The target is a transcriptional regulator of the TetR family, and the sequence used may be a single domain of it.

Target sequence: MEMQKQDRRIRKTQKLLKESLLELMVKKDFKNISVKDITELADLNRGTFYLHYADTYSLLQEMESEVLSDFQDMVSNCRYAFKKDSLLPVVIPIIQYIEENKKICKILFENSSSNDFVNRFHMLVLKNGTAIIKEQYPDAKEVTMNYFLEFITYGLTGVLKQWVDTDMQQPKEEVAEFVDKVVMGTAKKLLAV

The site was a patch of short helices and loops, approached by two helices of a 63-residue minibinder.

Starting binder: SIVEALKEYKEFLLKKAHFLQDIADDLAEYSDDDDLVDDFNAFLDDHWDYYEAVVHAYYDAKQ

Modelled complex:
């Protein structure tokens, strides 16, 4: 159908622009990347870029939002499989996504000055972690729950950032097990009545 | 504020750039004067460069 073909062409063009920006960001700081740099690499004219994005910041912002949306979708899909004594069904898909998308995740965790990706990731973890842990420990004191969630959210964000910043030297399984043990072990100790 | 002024100016330049791009597309399709087409495309390219400079000024002021 004409609408499906037009949508596919739009997605193909946007994908090409995103891939081109990503390749350029490996080589130079985002602030030094022009639309001309992106379109020359993509073999497109500048007018084509501006049909899709107002500027390079808008393109990067959409790429960041897509990664965060992918994280949210994974959490939503895995929540049904959640077990009382383990976060691994949720944590493993997220960590595997980061490993499989190393190039973009490394850039986004390392350089978020314009759109604050790390803060948006932190807020996503806090929101979803709150929902999951409150279901597990509905009788926990609210002040203890709030301190626990902030502590674990900052800690989890820091662990993932460090793993990405050190080029993922530790196997993903070790990182996932660490996260699961710390979160579930601490929750049991502090939140069980 | 200067941030609001830069935002309005950026949006104005973007609208103008799209209008100029439409003219460039029409010239490429209907004109047989290659020098005119090339000169207008160079003019449009300069406009996009200027717009991008204003975009950077806006985001620098926003910080």
């Amino acid at each position: 159908m004409e609408m499906q073909k037009q949508d596919r062409r739009i997605r193909k063009t946007q994908k090409l622009l995103k891939e081109s920006l990503l390749e350029l960001m490996v080589k130079k700081d985002f602030k030094n990347i022009s639309v001309k740099d992106i379109t020359e690499l993509a073999d497109l004219n500048r007018g084509t870029f501006y049909l899709h994005y107002a500027d390079t910041y808008s393109l990067l912002q959409e790429m960041e939002s897509e990664v965060l949306s992918d994280f949210q979708d994974m959490v939503s899909n895995c929540r049904y499989a959640f077990k009382k004594d383990s976060l691994l069904p949720v944590v493993i898909p997220i960590i595997q996504y980061i490993e499989e998308n190393k190039k973009i995740c490394k850039i986004l965790f390392e350089n978020s000055s314009s759109n604050d990706f790390v803060n948006r990731f932190h807020m996503l973890v806090l929101k979803n972690g709150t929902a999951i842990i409150k279901e597990q420990y509905p009788d926990a004191k609210e002040v203890t729950m709030n301190y626990f969630l902030e502590f674990i959210t900052y800690g989890l964000t820091g662990v993932l950032k460090q793993w990405v910043d050190t080029d993922m030297q530790q196997p993903k399984e070790e990182v996932a097990e660490f996260v699961d043990k710390v979160v579930m072990g601490t929750a049991k100790k502090l939140l069980a009545v | 504020s200067i941030v609001e002024a830069l935002k309005e100016y950026k949006e104005f330049l973007l609208k103008k750039a799209h209008f100029l791009q439409d003219i460039a597309d029409d010239l490429a399709e209907y004109s047989d004067d290659d020098d005119l087409v090339d000169d207008f495309n160079a003019f449009l390219d300069d406009h996009w460069d200027y717009y991008e400079a204003v975009v950077h000024a806006y985001y620098d002021a926003k910080q």

At the outset, the binder's Asp45, Asp49 and Glu52 formed salt bridges with target Arg46, while its His18, Trp48 and Tyr51 surrounded target Tyr50. All structures and outcomes here were computed, so experiments might show something different.

## Candidate 1

Glutamate in place of His18 rendered the binder less sticky toward the target in the prediction. Histidine had rested against target Tyr50, and the variant could not be placed reliably. A negative charge may be a poor neighbor for that ring.

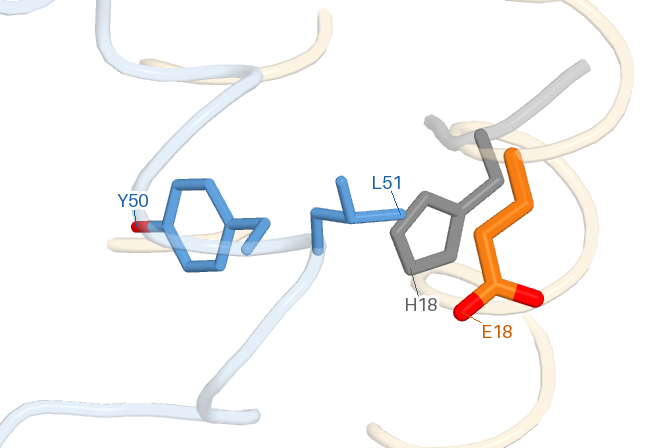
Glutamate in place of His18 near target Tyr50 and Leu51, with the old side chain gray, the new one orange and target residues blue. Only one of the repeated predictions is pictured each time, with dashes for its possible hydrogen bonds; the discussion ignores those that don't recur across predictions.

## Candidate 2

The variant with tryptophan in place of Asp45 showed far poorer predicted binding. Aspartate had held target Arg46 through a salt bridge and a backbone hydrogen bond. No dependable pose emerged, plausibly because a bulky, neutral ring cannot replace that pairing.

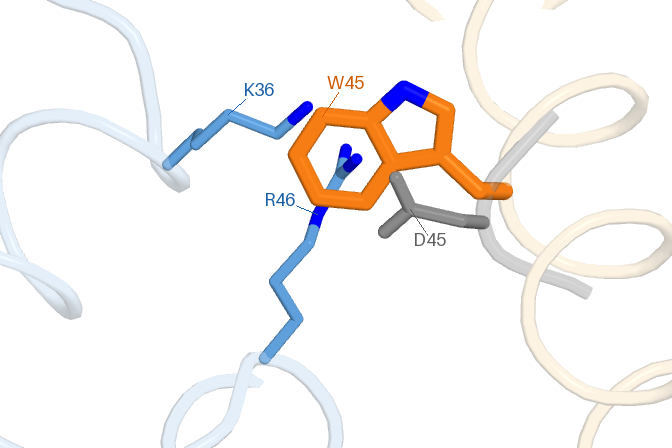
Tryptophan in place of Asp45, laid onto the earlier pose beside target Lys36 and Arg46.

## Candidate 3

Methionine in place of Gln21 improved predicted affinity over the starting design and was carried forward. Glutamine had only grazed target Gly47, whereas methionine settled against both Gly47 and Leu51, a surface that probably suits a flexible, nonpolar chain. The binder's His18 also traded packing against target Tyr50 for a hydrogen bond to its backbone.

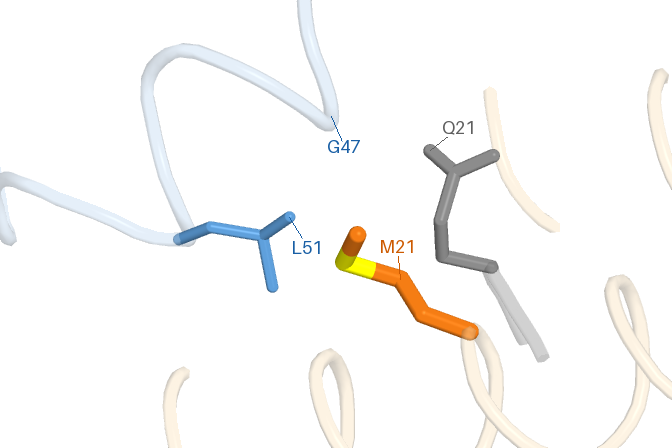
Methionine in place of Gln21, with target Gly47 and Leu51.

## Candidate 4

With tyrosine in place of Trp48 and lysine in place of Tyr51, the modelled interface became much weaker. Both original rings had leaned on target Tyr50, with Trp48 also covering target Arg46 and Tyr51 hydrogen-bonding to the backbone of target Ala54. The variant's position was uncertain, and neither mutation could be blamed individually.

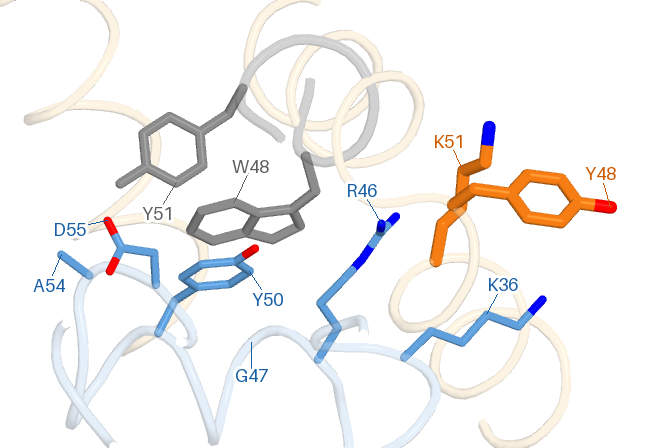
Tyrosine in place of Trp48 and lysine in place of Tyr51, laid onto the earlier pose near target Arg46, Tyr50 and Ala54.

## Candidate 5

When valine was put in place of Leu14 and phenylalanine in place of Tyr51, predicted binding went down sharply. Both original residues had contacted target Ala54, and the variant found no convincing pose. Valine has less reach and phenylalanine lacks the hydrogen-bonding hydroxyl, so either could have contributed.

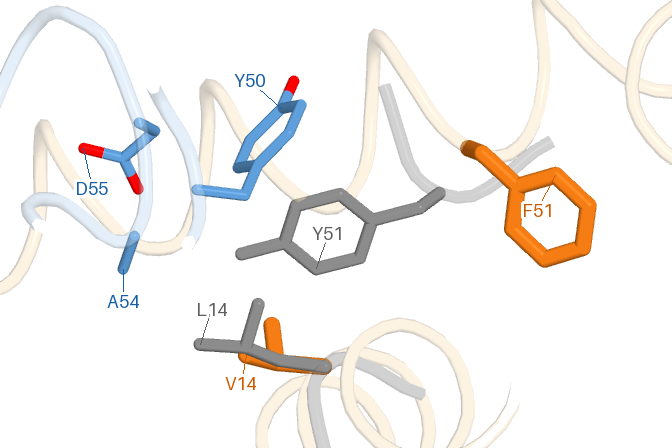
Valine in place of Leu14 and phenylalanine in place of Tyr51, laid onto the earlier pose near target Tyr50 and Ala54.

## Candidate 6

With isoleucine in place of Tyr51, the binder was predicted to hold the target far more loosely, and its placement was unreliable. This single mutation suggested that nonpolar bulk could not replace a ring against target Tyr50 and a hydroxyl reaching target Ala54.

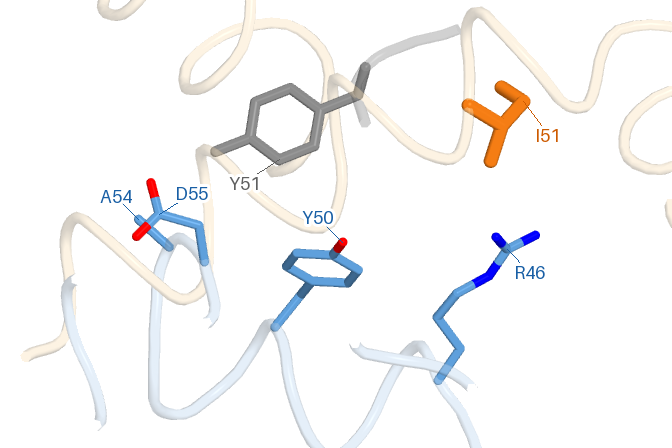
Isoleucine in place of Tyr51, laid onto the earlier pose near target Tyr50 and Ala54.

## Candidate 7

Glutamate in place of Asp49 made the binder less sticky in the model. Aspartate's salt bridge with target Arg46 dwindled to a marginal contact, and the binder's Asp45 and Glu52 lost their bridges too. The charge was unchanged, so the extra length probably upset the arrangement.

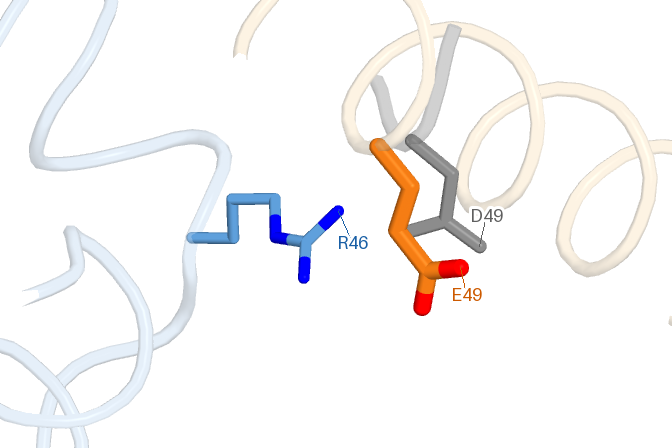
Glutamate in place of Asp49, with target Arg46.

## Candidate 8

The variant with tyrosine in place of Asp49 showed poorer computed binding. Tyrosine lay against target Arg46 and hydrogen-bonded to it, but the salt bridge was gone, as was the hydrogen bond from the binder's Asp45. Both substitutions at position 49 thus pointed to a preference for a short acid.

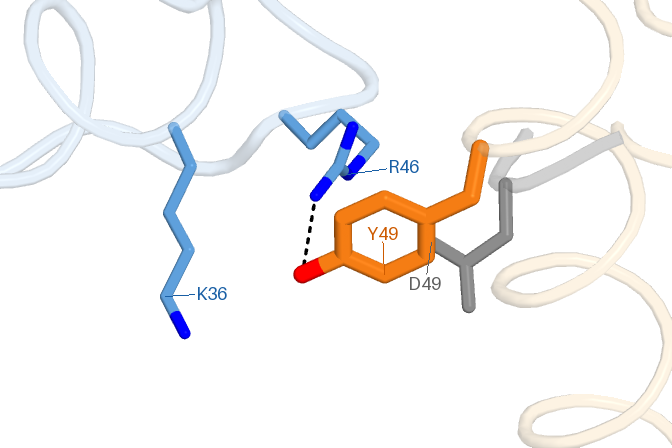
Tyrosine in place of Asp49, with target Lys36 and Arg46.

## Candidate 9

Threonine in place of Ala17, together with arginine in place of His56, raised predicted affinity above the best design so far, and both were kept. Neither old residue had a steady target contact in that design. Threonine brushed target Tyr50, while arginine hydrogen-bonded to the backbone of target Lys31 and Ile33, as suits a long chain tipped with donors. Other contacts rearranged too, and the credit could not be divided.

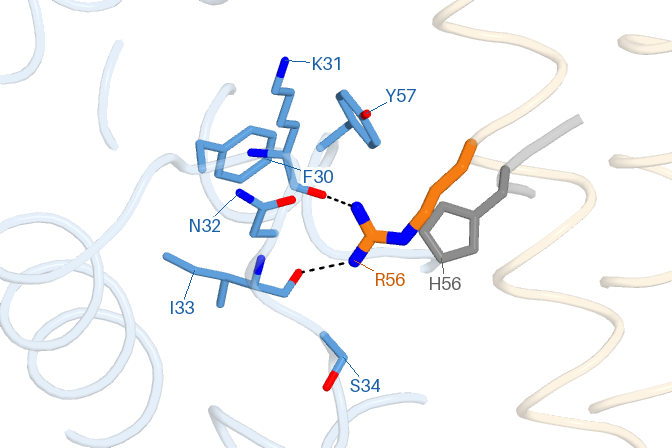
Arginine in place of His56, with target Lys31, Ile33 and Tyr57.

## Candidate 10

With serine in place of Trp48, the predicted interface became weaker. Tryptophan had covered target Arg46, Gly47 and Tyr50, but serine reached only Arg46, and the binder's Met21 slipped off target Leu51. Serine was probably too small to fill the space.

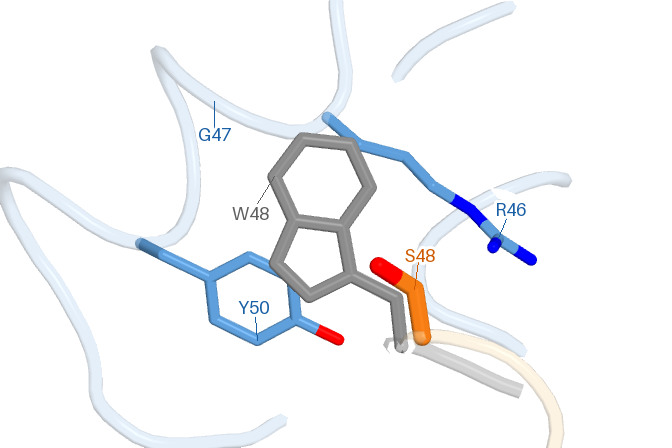
Serine in place of Trp48, with target Arg46, Gly47 and Tyr50.

## Candidate 11

When methionine was put in place of Arg56, computed binding fell steeply. The hydrogen bonds to the backbone of target Lys31 and Ile33 disappeared, leaving a faint touch on Lys31. Methionine is also long, so arginine's value likely lay in its charged, hydrogen-bonding tip.

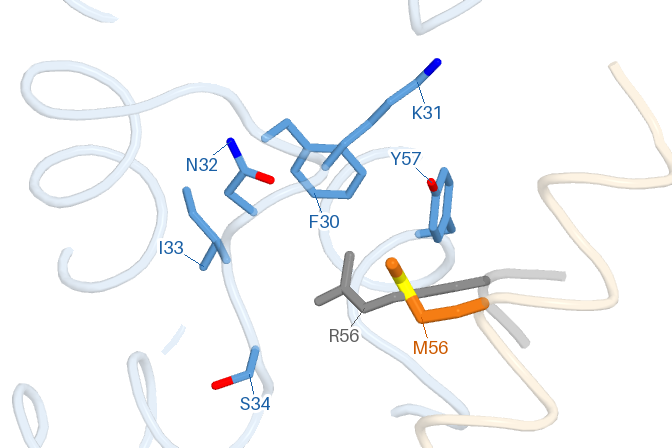
Methionine in place of Arg56, with target Lys31, Ile33 and Tyr57.

## Candidate 12

With alanine in place of Leu14 and glutamate in place of Asp45, the binder was expected to bind more loosely. Alanine lost leucine's contact with target Ala54. Glutamate made a salt bridge and a backbone hydrogen bond with target Arg46, which aspartate had scarcely reached in the best design so far. The lost packing was therefore the likelier cause, though the mutations came together.

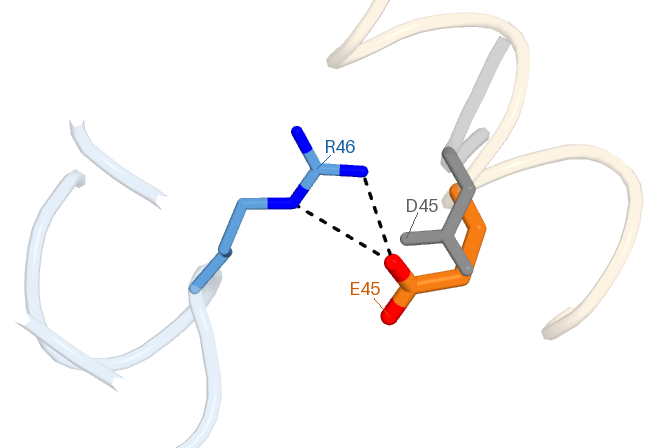
Glutamate in place of Asp45, with target Arg46.

## Candidate 13

Tyrosine in place of Trp48 rendered the binder stickier in the prediction and was carried forward. Tyrosine kept the packing against target Arg46 and Tyr50 and added a hydrogen bond to the backbone of target Gly47, a plausible source of the gain. The binder's Asp45 regained its hold on Arg46, although Glu52 lost its salt bridge. In hindsight, lysine was the likelier problem in candidate 4, albeit on a different background.

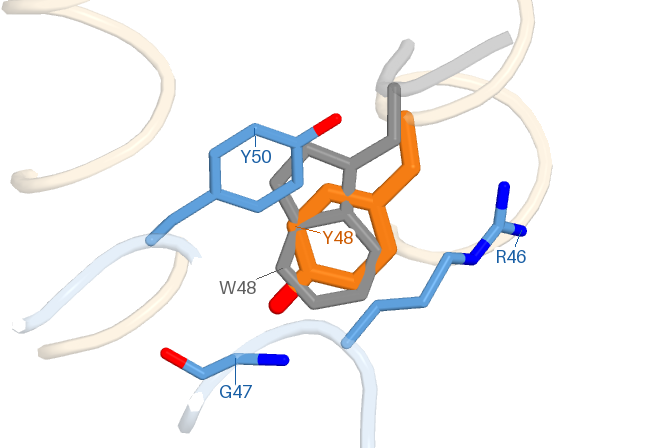
Tyrosine in place of Trp48, with target Arg46, Gly47 and Tyr50.

## Candidate 14

The variant with methionine in place of Asp45 and arginine in place of Tyr51 showed far poorer modelled binding and had no trustworthy pose. It removed both an acid paired with target Arg46 and the tyrosine spanning target Tyr50 and Ala54. Either loss might have sufficed.

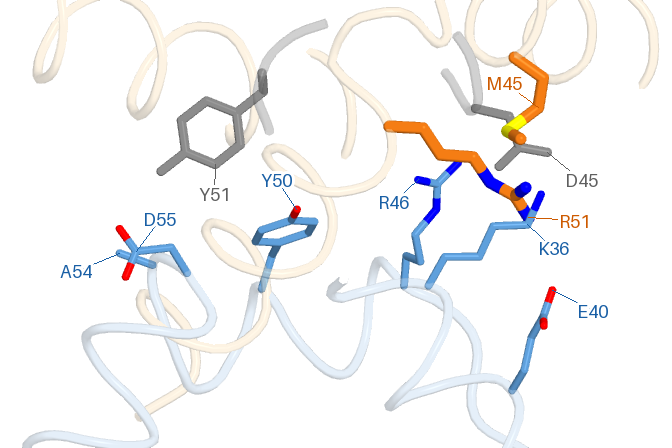
Methionine in place of Asp45 and arginine in place of Tyr51, laid onto the earlier pose near target Arg46, Tyr50 and Ala54.

## Candidate 15

Valine in place of Tyr51 brought a large decline in predicted affinity. Valine made no lasting target contact, and the binder shifted, losing packing from its Met21, Glu52 and Val55. The tyrosine's contacts with target Tyr50 and Ala54 appeared to anchor the whole pose.

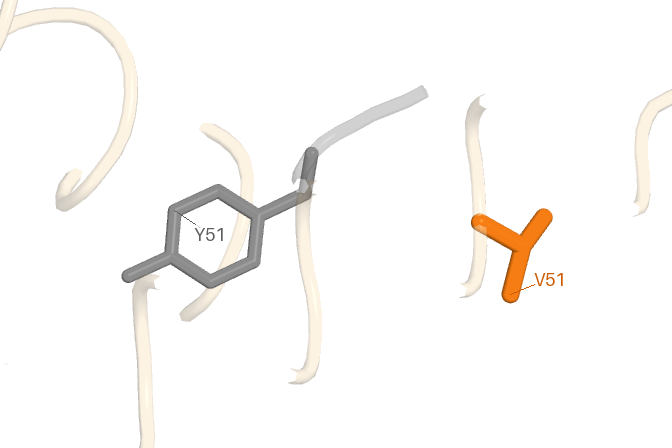
Valine in place of Tyr51, with the old binder laid onto the new pose and no target residue close enough to draw.

## Candidate 16

With phenylalanine in place of Tyr59, the computed interface became neither noticeably stronger nor weaker, and tyrosine stayed. Both rings rested on target Tyr57, suggesting that the hydroxyl added little here.

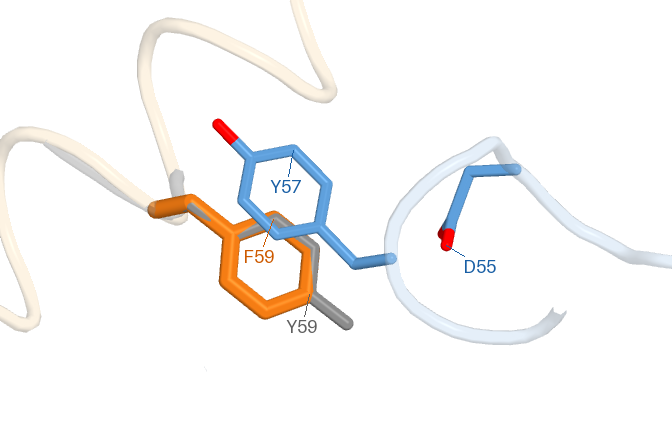
Phenylalanine in place of Tyr59, with target Asp55 and Tyr57.

## Candidate 17

When glutamate alone was put in place of Asp45, predicted binding stayed about flat, and aspartate was retained. The salt bridge with target Arg46 survived while the backbone hydrogen bond was lost, so charge seemed to matter more than length. This also supported the loss of Leu14 as the cost in candidate 12.

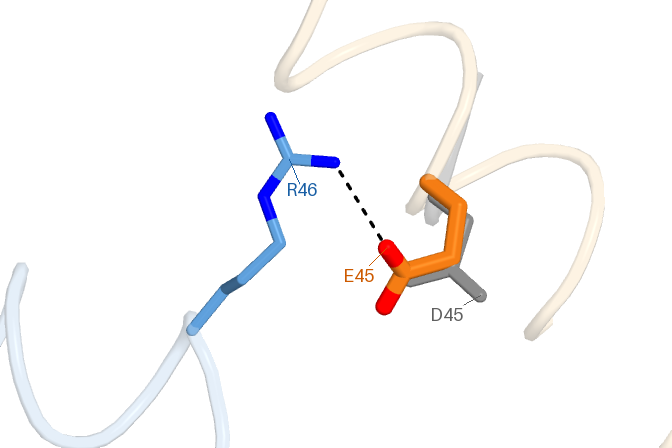
Glutamate in place of Asp45, with target Arg46.

## What the target wants

The best design was candidate 13, which carried threonine in place of Ala17, methionine in place of Gln21, tyrosine in place of Trp48 and arginine in place of His56. It had a confidently modelled interface and was predicted to bind far better than the start.

Final binder: SIVEALKEYKEFLLKKTHFLMDIADDLAEYSDDDDLVDDFNAFLDDHYDYYEAVVRAYYDAKQ

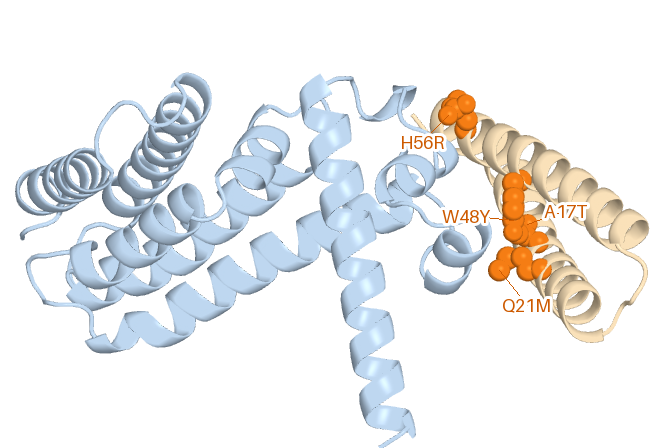
The final complex, with the target pale blue, the binder pale orange and side chains that differ from the start as orange spheres.

The predictions favored binder tyrosines at 48 and 51, each packing against target Tyr50 and hydrogen-bonding to the target's backbone. Around them, they favored methionine at 21 over target Gly47 and Leu51, and probably leucine at 14 against target Ala54. Target Arg46 called for acids: aspartate at binder position 49, and aspartate or glutamate at 45.

Arginine was preferred to methionine at binder position 56, although its hydrogen bonds were not among the final model's steady contacts. Either tyrosine or phenylalanine served at 59. The binder's Thr17, Glu52 and Val55 also contacted the target but were never tested individually.

The changes to avoid, by these predictions, were replacing Tyr51, putting a bulky neutral residue at 45, enlarging Asp49, shrinking 48 to serine, putting an acid at 18 and removing the polar tip at 56.